Q: What is the target, and how does the starting design sit on it?

A: The target is a SEC-C domain-containing protein from an Anaerolineae bacterium. Structures and binding effects here are computed estimates, untested by experiment.

Q: The target sequence is: MMKISPNAPCPCGRGLKYKKCCGALHRGQPAVTPEDLMRSRYSAYALKNVAYIMKTTHPLSPHYQANPAAWEAQLKIFCDTTRFEKLNVLSTQKGSTPDEGYVTYRATMFQGTRDISSTERSLFRRLQGRWLYVEGK

The starting binder, an 87-residue minibinder, is: QNLPRIFLFYIALYFALQRILKKLKRKLLRKKLALAAKKKKKDDDGDGDDDEEDIDELQIIINILEIIANYLYNKAMSYYNAYKRAQ

In silico complex, binder last:
Amino acid sequence: MMKISPNAPCPCGRGLKYKKCCGALHRGQPAVTPEDLMRSRYSAYALKNVAYIMKTTHPLSPHYQANPAAWEAQLKIFCDTTRFEKLNVLSTQKGSTPDEGYVTYRATMFQGTRDISSTERSLFRRLQGRWLYVEGK
Amino acid sequence: QNLPRIFLFYIALYFALQRILKKLKRKLLRKKLALAAKKKKKDDDGDGDDDEEDIDELQIIINILEIIANYLYNKAMSYYNAYKRAQ
């Protein structure tokens, strides 16, 4: 994980200090909403906090890998080769139950000179009281 | 010195299998979501039982492929570690 001053702006772009924003979730506070979780995961990617990305991935996610060493290695490569410049949250939608929600966002990202920015509508589900990432389109 | 060709072979097979697994897991997720939507509509025609069998069968296939994926990764790492010890 990259070092970040607790007083630095949060990478998620909400306008708060890291320690009062995604840093609280990275220290163990549960996300209250799917948007809070999505922002905390974006910040984790930007800070190369691979353990947090893995911990917040729903077991039903297509991205969940049964071999944690292999999964961690792949995530480290992605984080090491990607520059995370900006996050714009575009909308949030409730799912069909209180334990389901969607967040649509655009992440501005580069790998070297290659623009890999994307817009994704991400599904989140609550499992045992905790919001977890499932999948994006 | 370059990494052993046998390591590169097994690790490439592992990643190819992971791409297949991701597609199958997406299919499984979509079937589960579709089944949940049917049950919420209270459809009594019995189609839900066929969907549950499809989900169970797909889950079995995924479980088998995960075992194979773990074997491939562990095999690749055994060759990588042997190479590192010889350095």

Which residues meet?

A: On the binder's first helix, Y14 hydrogen-bonds to target Q65, and F15 rests on target Q74. Binder K22, K25, R26 and L29 surround P62 in a target loop, while binder R26 and R30 form salt bridges with target E135. From the second helix, binder E66 and Y73 touch target A66 and A70.

Q: First-helix K32 grazes target L60. Is K32->Y beneficial, detrimental or neutral?

A: Predicted to be neutral, so the starting design remains the baseline. The ring packs against target L60, but binder K40 loses its hydrogen bond to the target's S96 backbone, perhaps cancelling any gain.

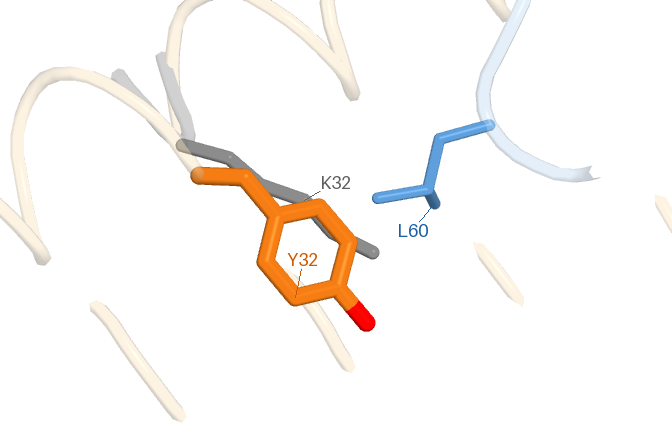
K32->Y beside target L60, with the old side chain gray, the new one orange and target residues blue. In every panel, a dashed line is a polar contact in that particular model; only those that persist from model to model count as bonds in the text.

Q: Binder K25 touches target P62 and hydrogen-bonds to the Y64 backbone; binder K40 bonds to the S96 backbone. Does K25->R + K40->R strengthen or weaken binding?

A: It is predicted to weaken it greatly, leaving no reliable placement. Arginine keeps the charge, but its broader tip may not fit one of these backbone sites.

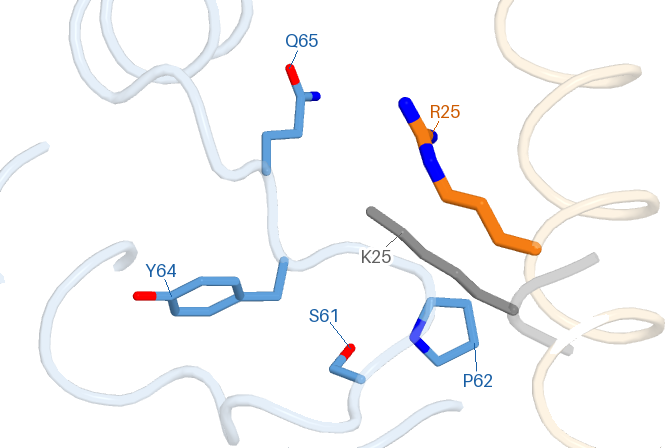
K25->R with target S61, P62, Y64 and Q65.

Q: On the second helix, Y73 rests on target A70 and A86 has no lasting contact. Does Y73->W + A86->S make a better or worse binder?

A: A much worse one, as modelled, with no dependable pose. Tryptophan's bulk is a suspect, though this pair cannot isolate it.

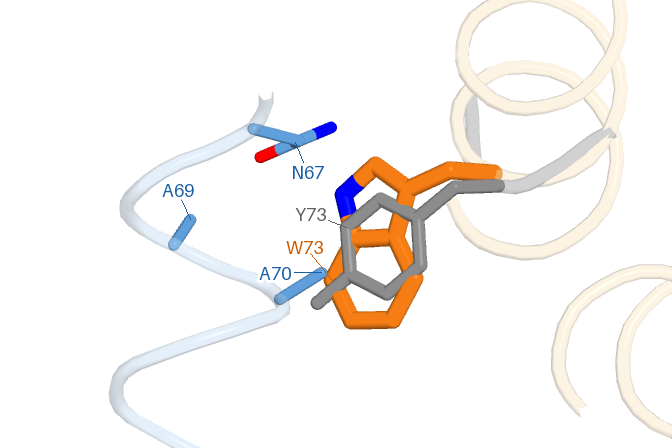
Y73->W overlaid on the earlier pose, near target N67, A69 and A70.

Q: Binder K22 lies against target P62 and H63, while D44, in the binder's loop, has no steady contact. Is K22->Y + D44->P tighter or looser?

A: Predicted tighter, and it becomes the baseline. Y22 keeps the same partners, and a flat ring plausibly suits proline and histidine better than flexible lysine. P44 stays off the target but could help by stiffening the loop.

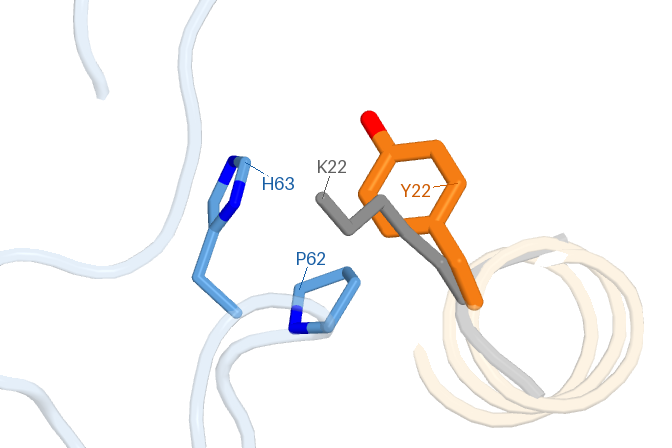
K22->Y against target P62 and H63.

Q: Binder Y22 covers target P62 and H63, R26 touches P62, and L33 brushes target R125. Which label fits Y22->S + R26->Y + L33->W?

A: Strongly detrimental in the prediction, with no settled pose. Serine gives up the ring's surface, and the added aromatics may crowd the interface.

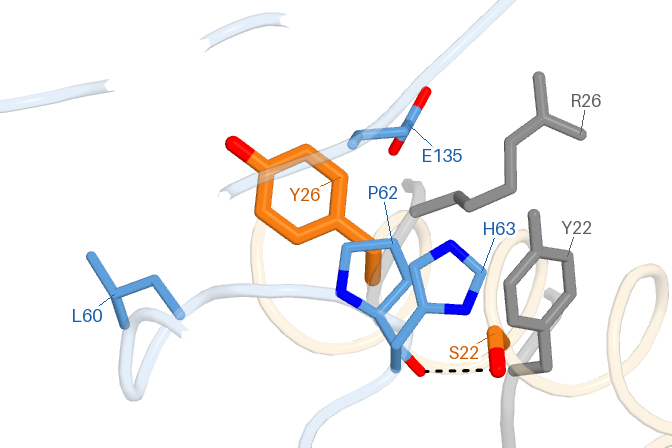
Y22->S and R26->Y near target L60, P62, H63 and E135.

Q: Binder F15 rests on target Q74, L33 skims R125, and second-helix N70 hydrogen-bonds to target N67. Does F15->N + L33->Q + N70->T strengthen binding?

A: It is predicted to weaken it sharply, and placement becomes uncertain. Two hydrophobic side chains turn polar, and threonine may not reach target N67; any of these could matter.

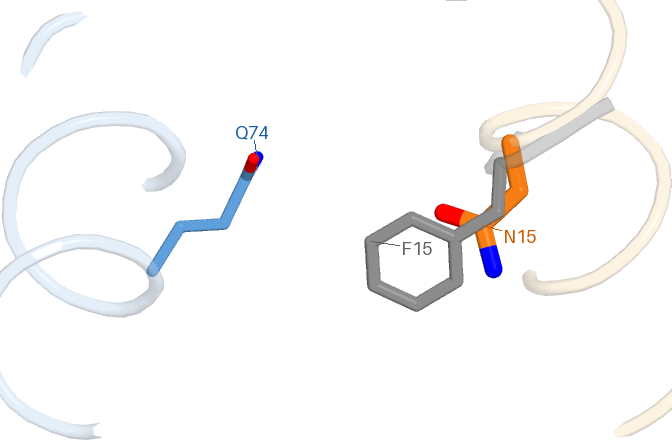
F15->N beside target Q74.

Q: Is Y73->W alone, where the binder meets target A70, better or worse?

A: Predicted far worse, without a trustworthy pose. The larger ring is enough to unsettle this baseline, though the contacts do not show why.

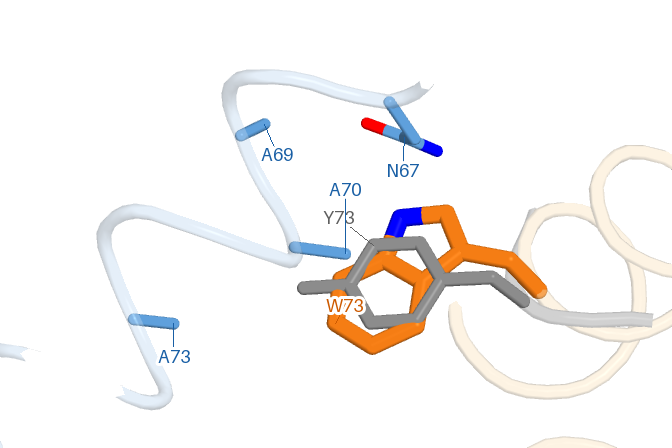
Y73->W overlaid on the earlier pose, with target N67, A69, A70 and A73.

Q: Binder F15 touches target Q74, and binder E66 touches target A66. Is F15->W + E66->D tighter or looser?

A: Much looser by prediction, with no clear docking position. Both swaps conserve chemistry but change size, so fit may be the problem.

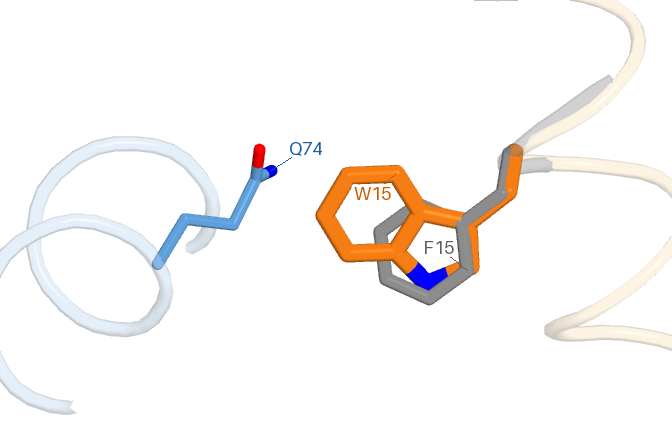
F15->W overlaid on the earlier pose, beside target Q74.

Q: In the current baseline, binder K32 packs against target L60. How does K32->Y rate here?

A: Predicted beneficial, and it is carried forward. Y32 lies against target L60, and binder L33 now packs on target R125. An aromatic face likely suits leucine, although the earlier neutral result suggests the gain depends on the rest of the binder.

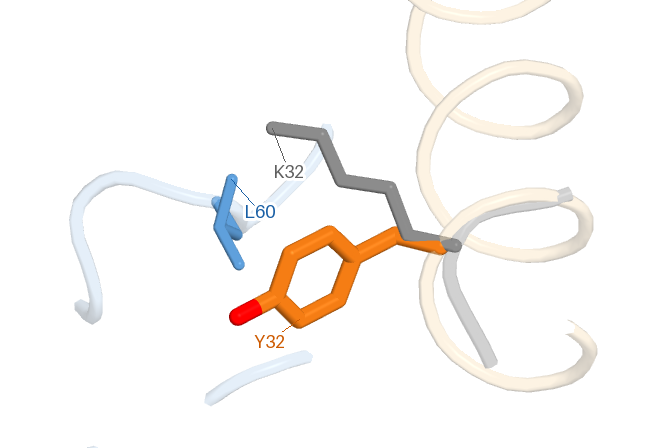
K32->Y against target L60.

Q: With binder Y32 on target L60, does Y32->Q strengthen or weaken binding?

A: It is predicted to weaken it substantially. Glutamine makes no lasting contact, binder L33 leaves target R125, and binder Y14 loses its bond to target Q65. The ring seems to help seat the whole helix.

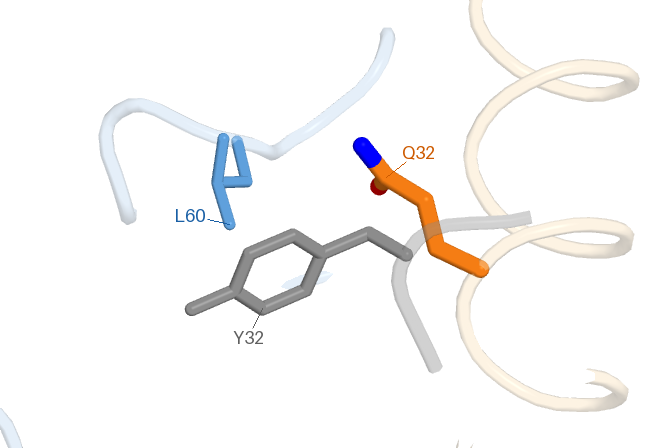
Y32->Q near target L60.

Q: Binder L29 nestles among target P62, V134 and E135, and E66 meets target A66. Is L29->N + E66->V better or worse?

A: Far worse in the model, with no reliable pose. Asparagine probably suits the hydrophobic proline and valine poorly, though the second swap may contribute.

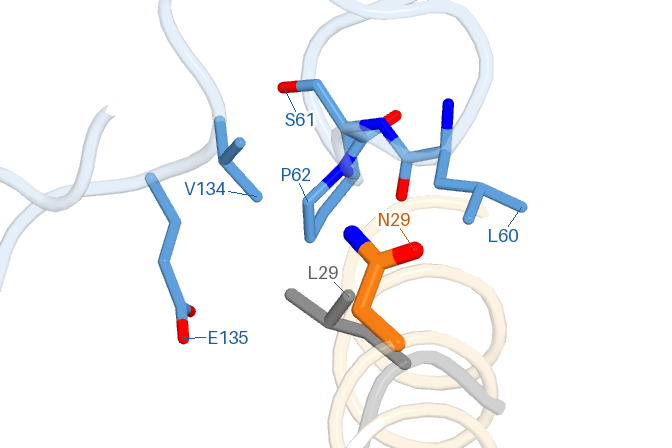
L29->N overlaid on the earlier pose, among target L60, S61, P62, V134 and E135.

Q: First-helix I6 and L28 have no steady target contact, and Y73 sits on target A70. Is I6->G + L28->R + Y73->W tighter or looser?

A: Predicted tighter, making this the baseline. R28 reaches target L60, W73 spans target A70 and A73, and G6 stays clear. Small alanines can leave room for a broad ring, but Y73->W alone hurt earlier, so its fit probably depends on Y32 or the accompanying swaps.

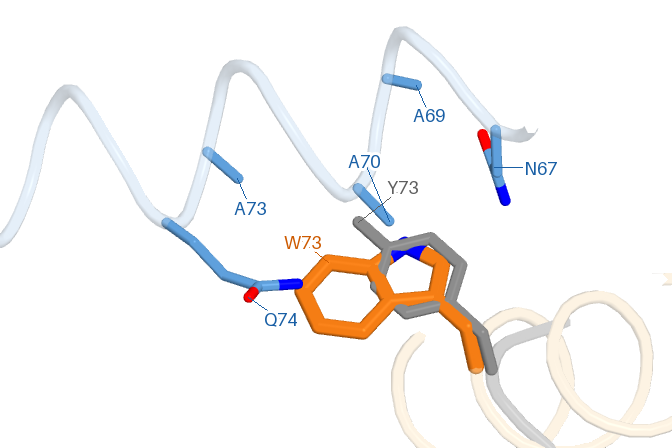
Y73->W with target N67, A69, A70, A73 and Q74.

Q: Binder Y22 contacts target P62 and H63, and R28 contacts target L60. What label does Y22->M + R28->I get?

A: Strongly detrimental, by prediction. M22 retains both partners but lacks a ring. I28 loses target L60, suggesting that it, like the original leucine, lacks arginine's reach.

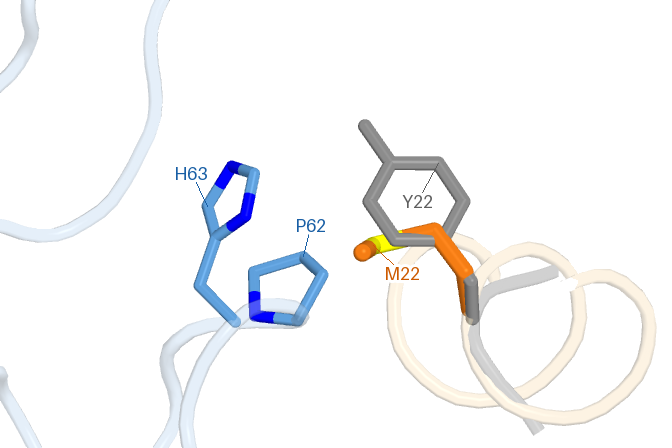
Y22->M against target P62 and H63.

Q: Binder Y14 now hydrogen-bonds to target Q65 and Q74, N70 bonds to target N67, and second-helix I64 has no steady contact. Does Y14->F + I64->R + N70->T strengthen or weaken binding?

A: It is predicted to weaken it severely, with no convincing placement. Losing the tyrosine hydroxyl and asparagine amide may break those bonds, and arginine could disturb the binder's own packing.

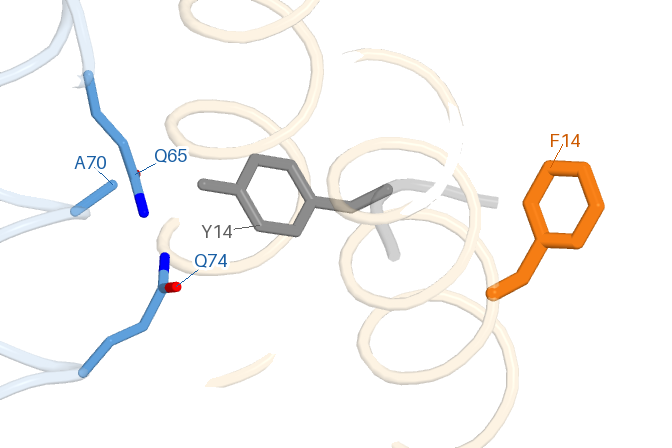
Y14->F overlaid on the earlier pose, near target Q65, A70 and Q74.

Q: Binder I11 and E53 make no regular contact, while E66 touches target A66. Is I11->M + E53->G + E66->D better or worse?

A: Predicted much worse, and the pose is unresolved. Aspartate shortens the reach toward target A66, and glycine may loosen the second helix. Position 66 never changes alone, so blame is uncertain.

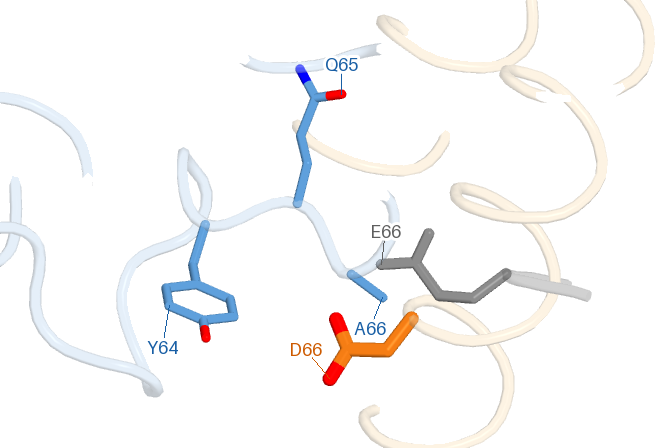
E66->D overlaid on the earlier pose, beside target Y64, Q65 and A66.

Q: Binder R26 lies on target P62. Is R26->K tighter or looser?

A: Neither; predicted affinity is comparable, and the baseline keeps arginine. Lysine also packs on target P62, suggesting either long aliphatic stem serves. Binder K40 loses its bond to target S96 at little apparent cost.

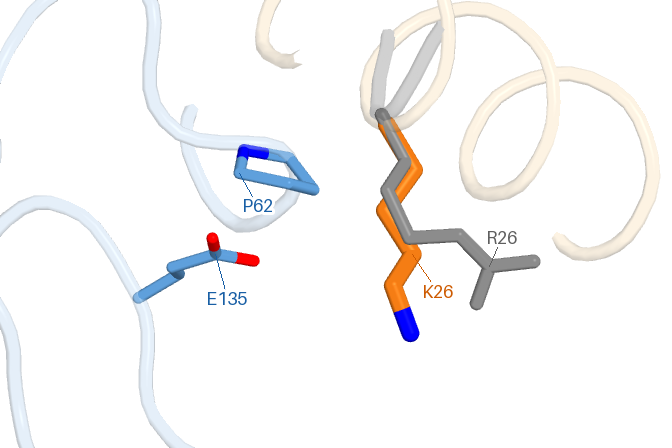
R26->K near target P62 and E135.

Q: Binder Y14 bonds to target Q65 and Q74, W73 covers target A70 and A73, and second-helix Y83 has no steady contact. How does Y14->F + W73->F + Y83->W rate?

A: Detrimental, as computed. F14 packs on target A70 and Q74 without the hydrogen bonds, F73 shifts to target A69 and A70, and W83 stays clear. Binder R28 also leaves target L60. The missing hydroxyl and smaller ring may both cost something.

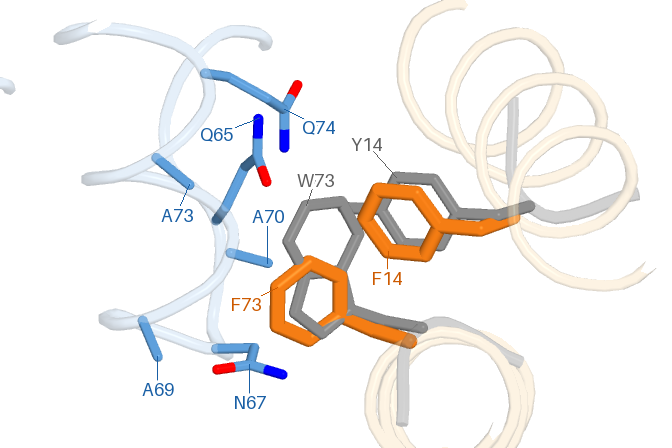
W73->F and Y14->F with target Q65, N67, A69, A70, A73 and Q74.

Q: Binder L29 packs against target P62, V134 and E135. Does L29->P strengthen or weaken binding?

A: It is predicted to weaken it drastically, leaving no credible pose. Proline removes leucine's reach and probably kinks the first helix.

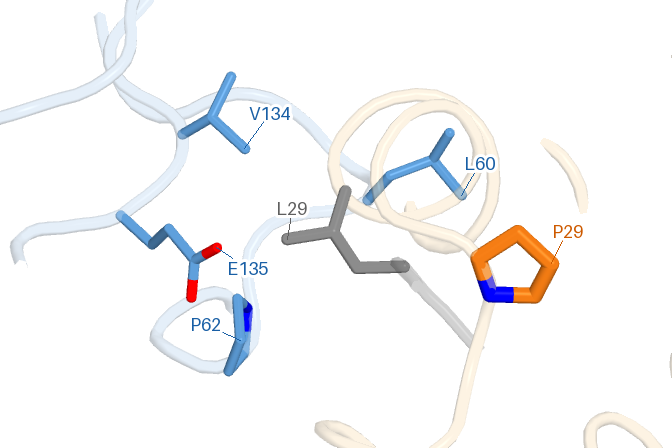
L29->P overlaid on the earlier pose, among target L60, P62, V134 and E135.

Q: Binder K25 and R26 both touch target P62, and K25 bonds to the target's Y64 backbone. Is K25->Y + R26->W better or worse?

A: Predicted far worse, with no dependable placement. Lysine's amine is lost, and two more rings may overcrowd the target loop.

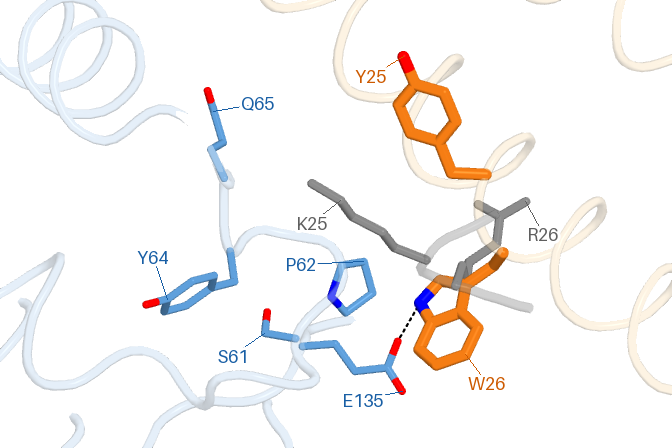
R26->W and K25->Y near target S61, P62, Y64, Q65 and E135.

Q: Which design is best overall?

A: The one carrying I6->G + K22->Y + L28->R + K32->Y + D44->P + Y73->W. It is predicted to bind far better than the start, with a confidently modelled interface.

Its sequence is: QNLPRGFLFYIALYFALQRILYKLKRKRLRKYLALAAKKKKKDPDGDGDDDEEDIDELQIIINILEIIANYLWNKAMSYYNAYKRAQ

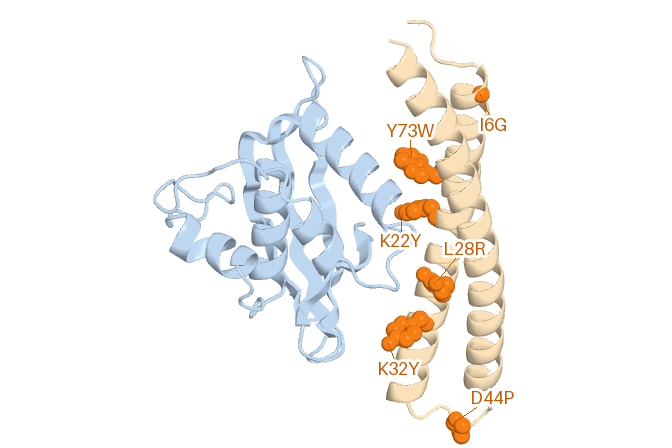
The final complex, with the target pale blue, the binder pale orange and side chains that differ from the start as orange spheres.

Q: What does this target want from a binder?

A: The predictions favor an unbroken helix along the target's L60 to H63 loop. That helix carries aromatics at binder positions 22 and 32, leucine at 29 toward target P62 and V134, a far-reaching arginine at 28, and arginine or lysine at 26. The clearest single-swap evidence is at 29 and 32.

They also favor keeping binder Y14, K25 and N70 for hydrogen bonds, and F15, L33 and E66 for packing, though these change only in combination. Tryptophan at 73 suits the target's alanines only in a supporting context. The predictions argue against proline at 29, glutamine at 32 and, less certainly, small polar residues at the packing sites or bulky rings at 25 and 26.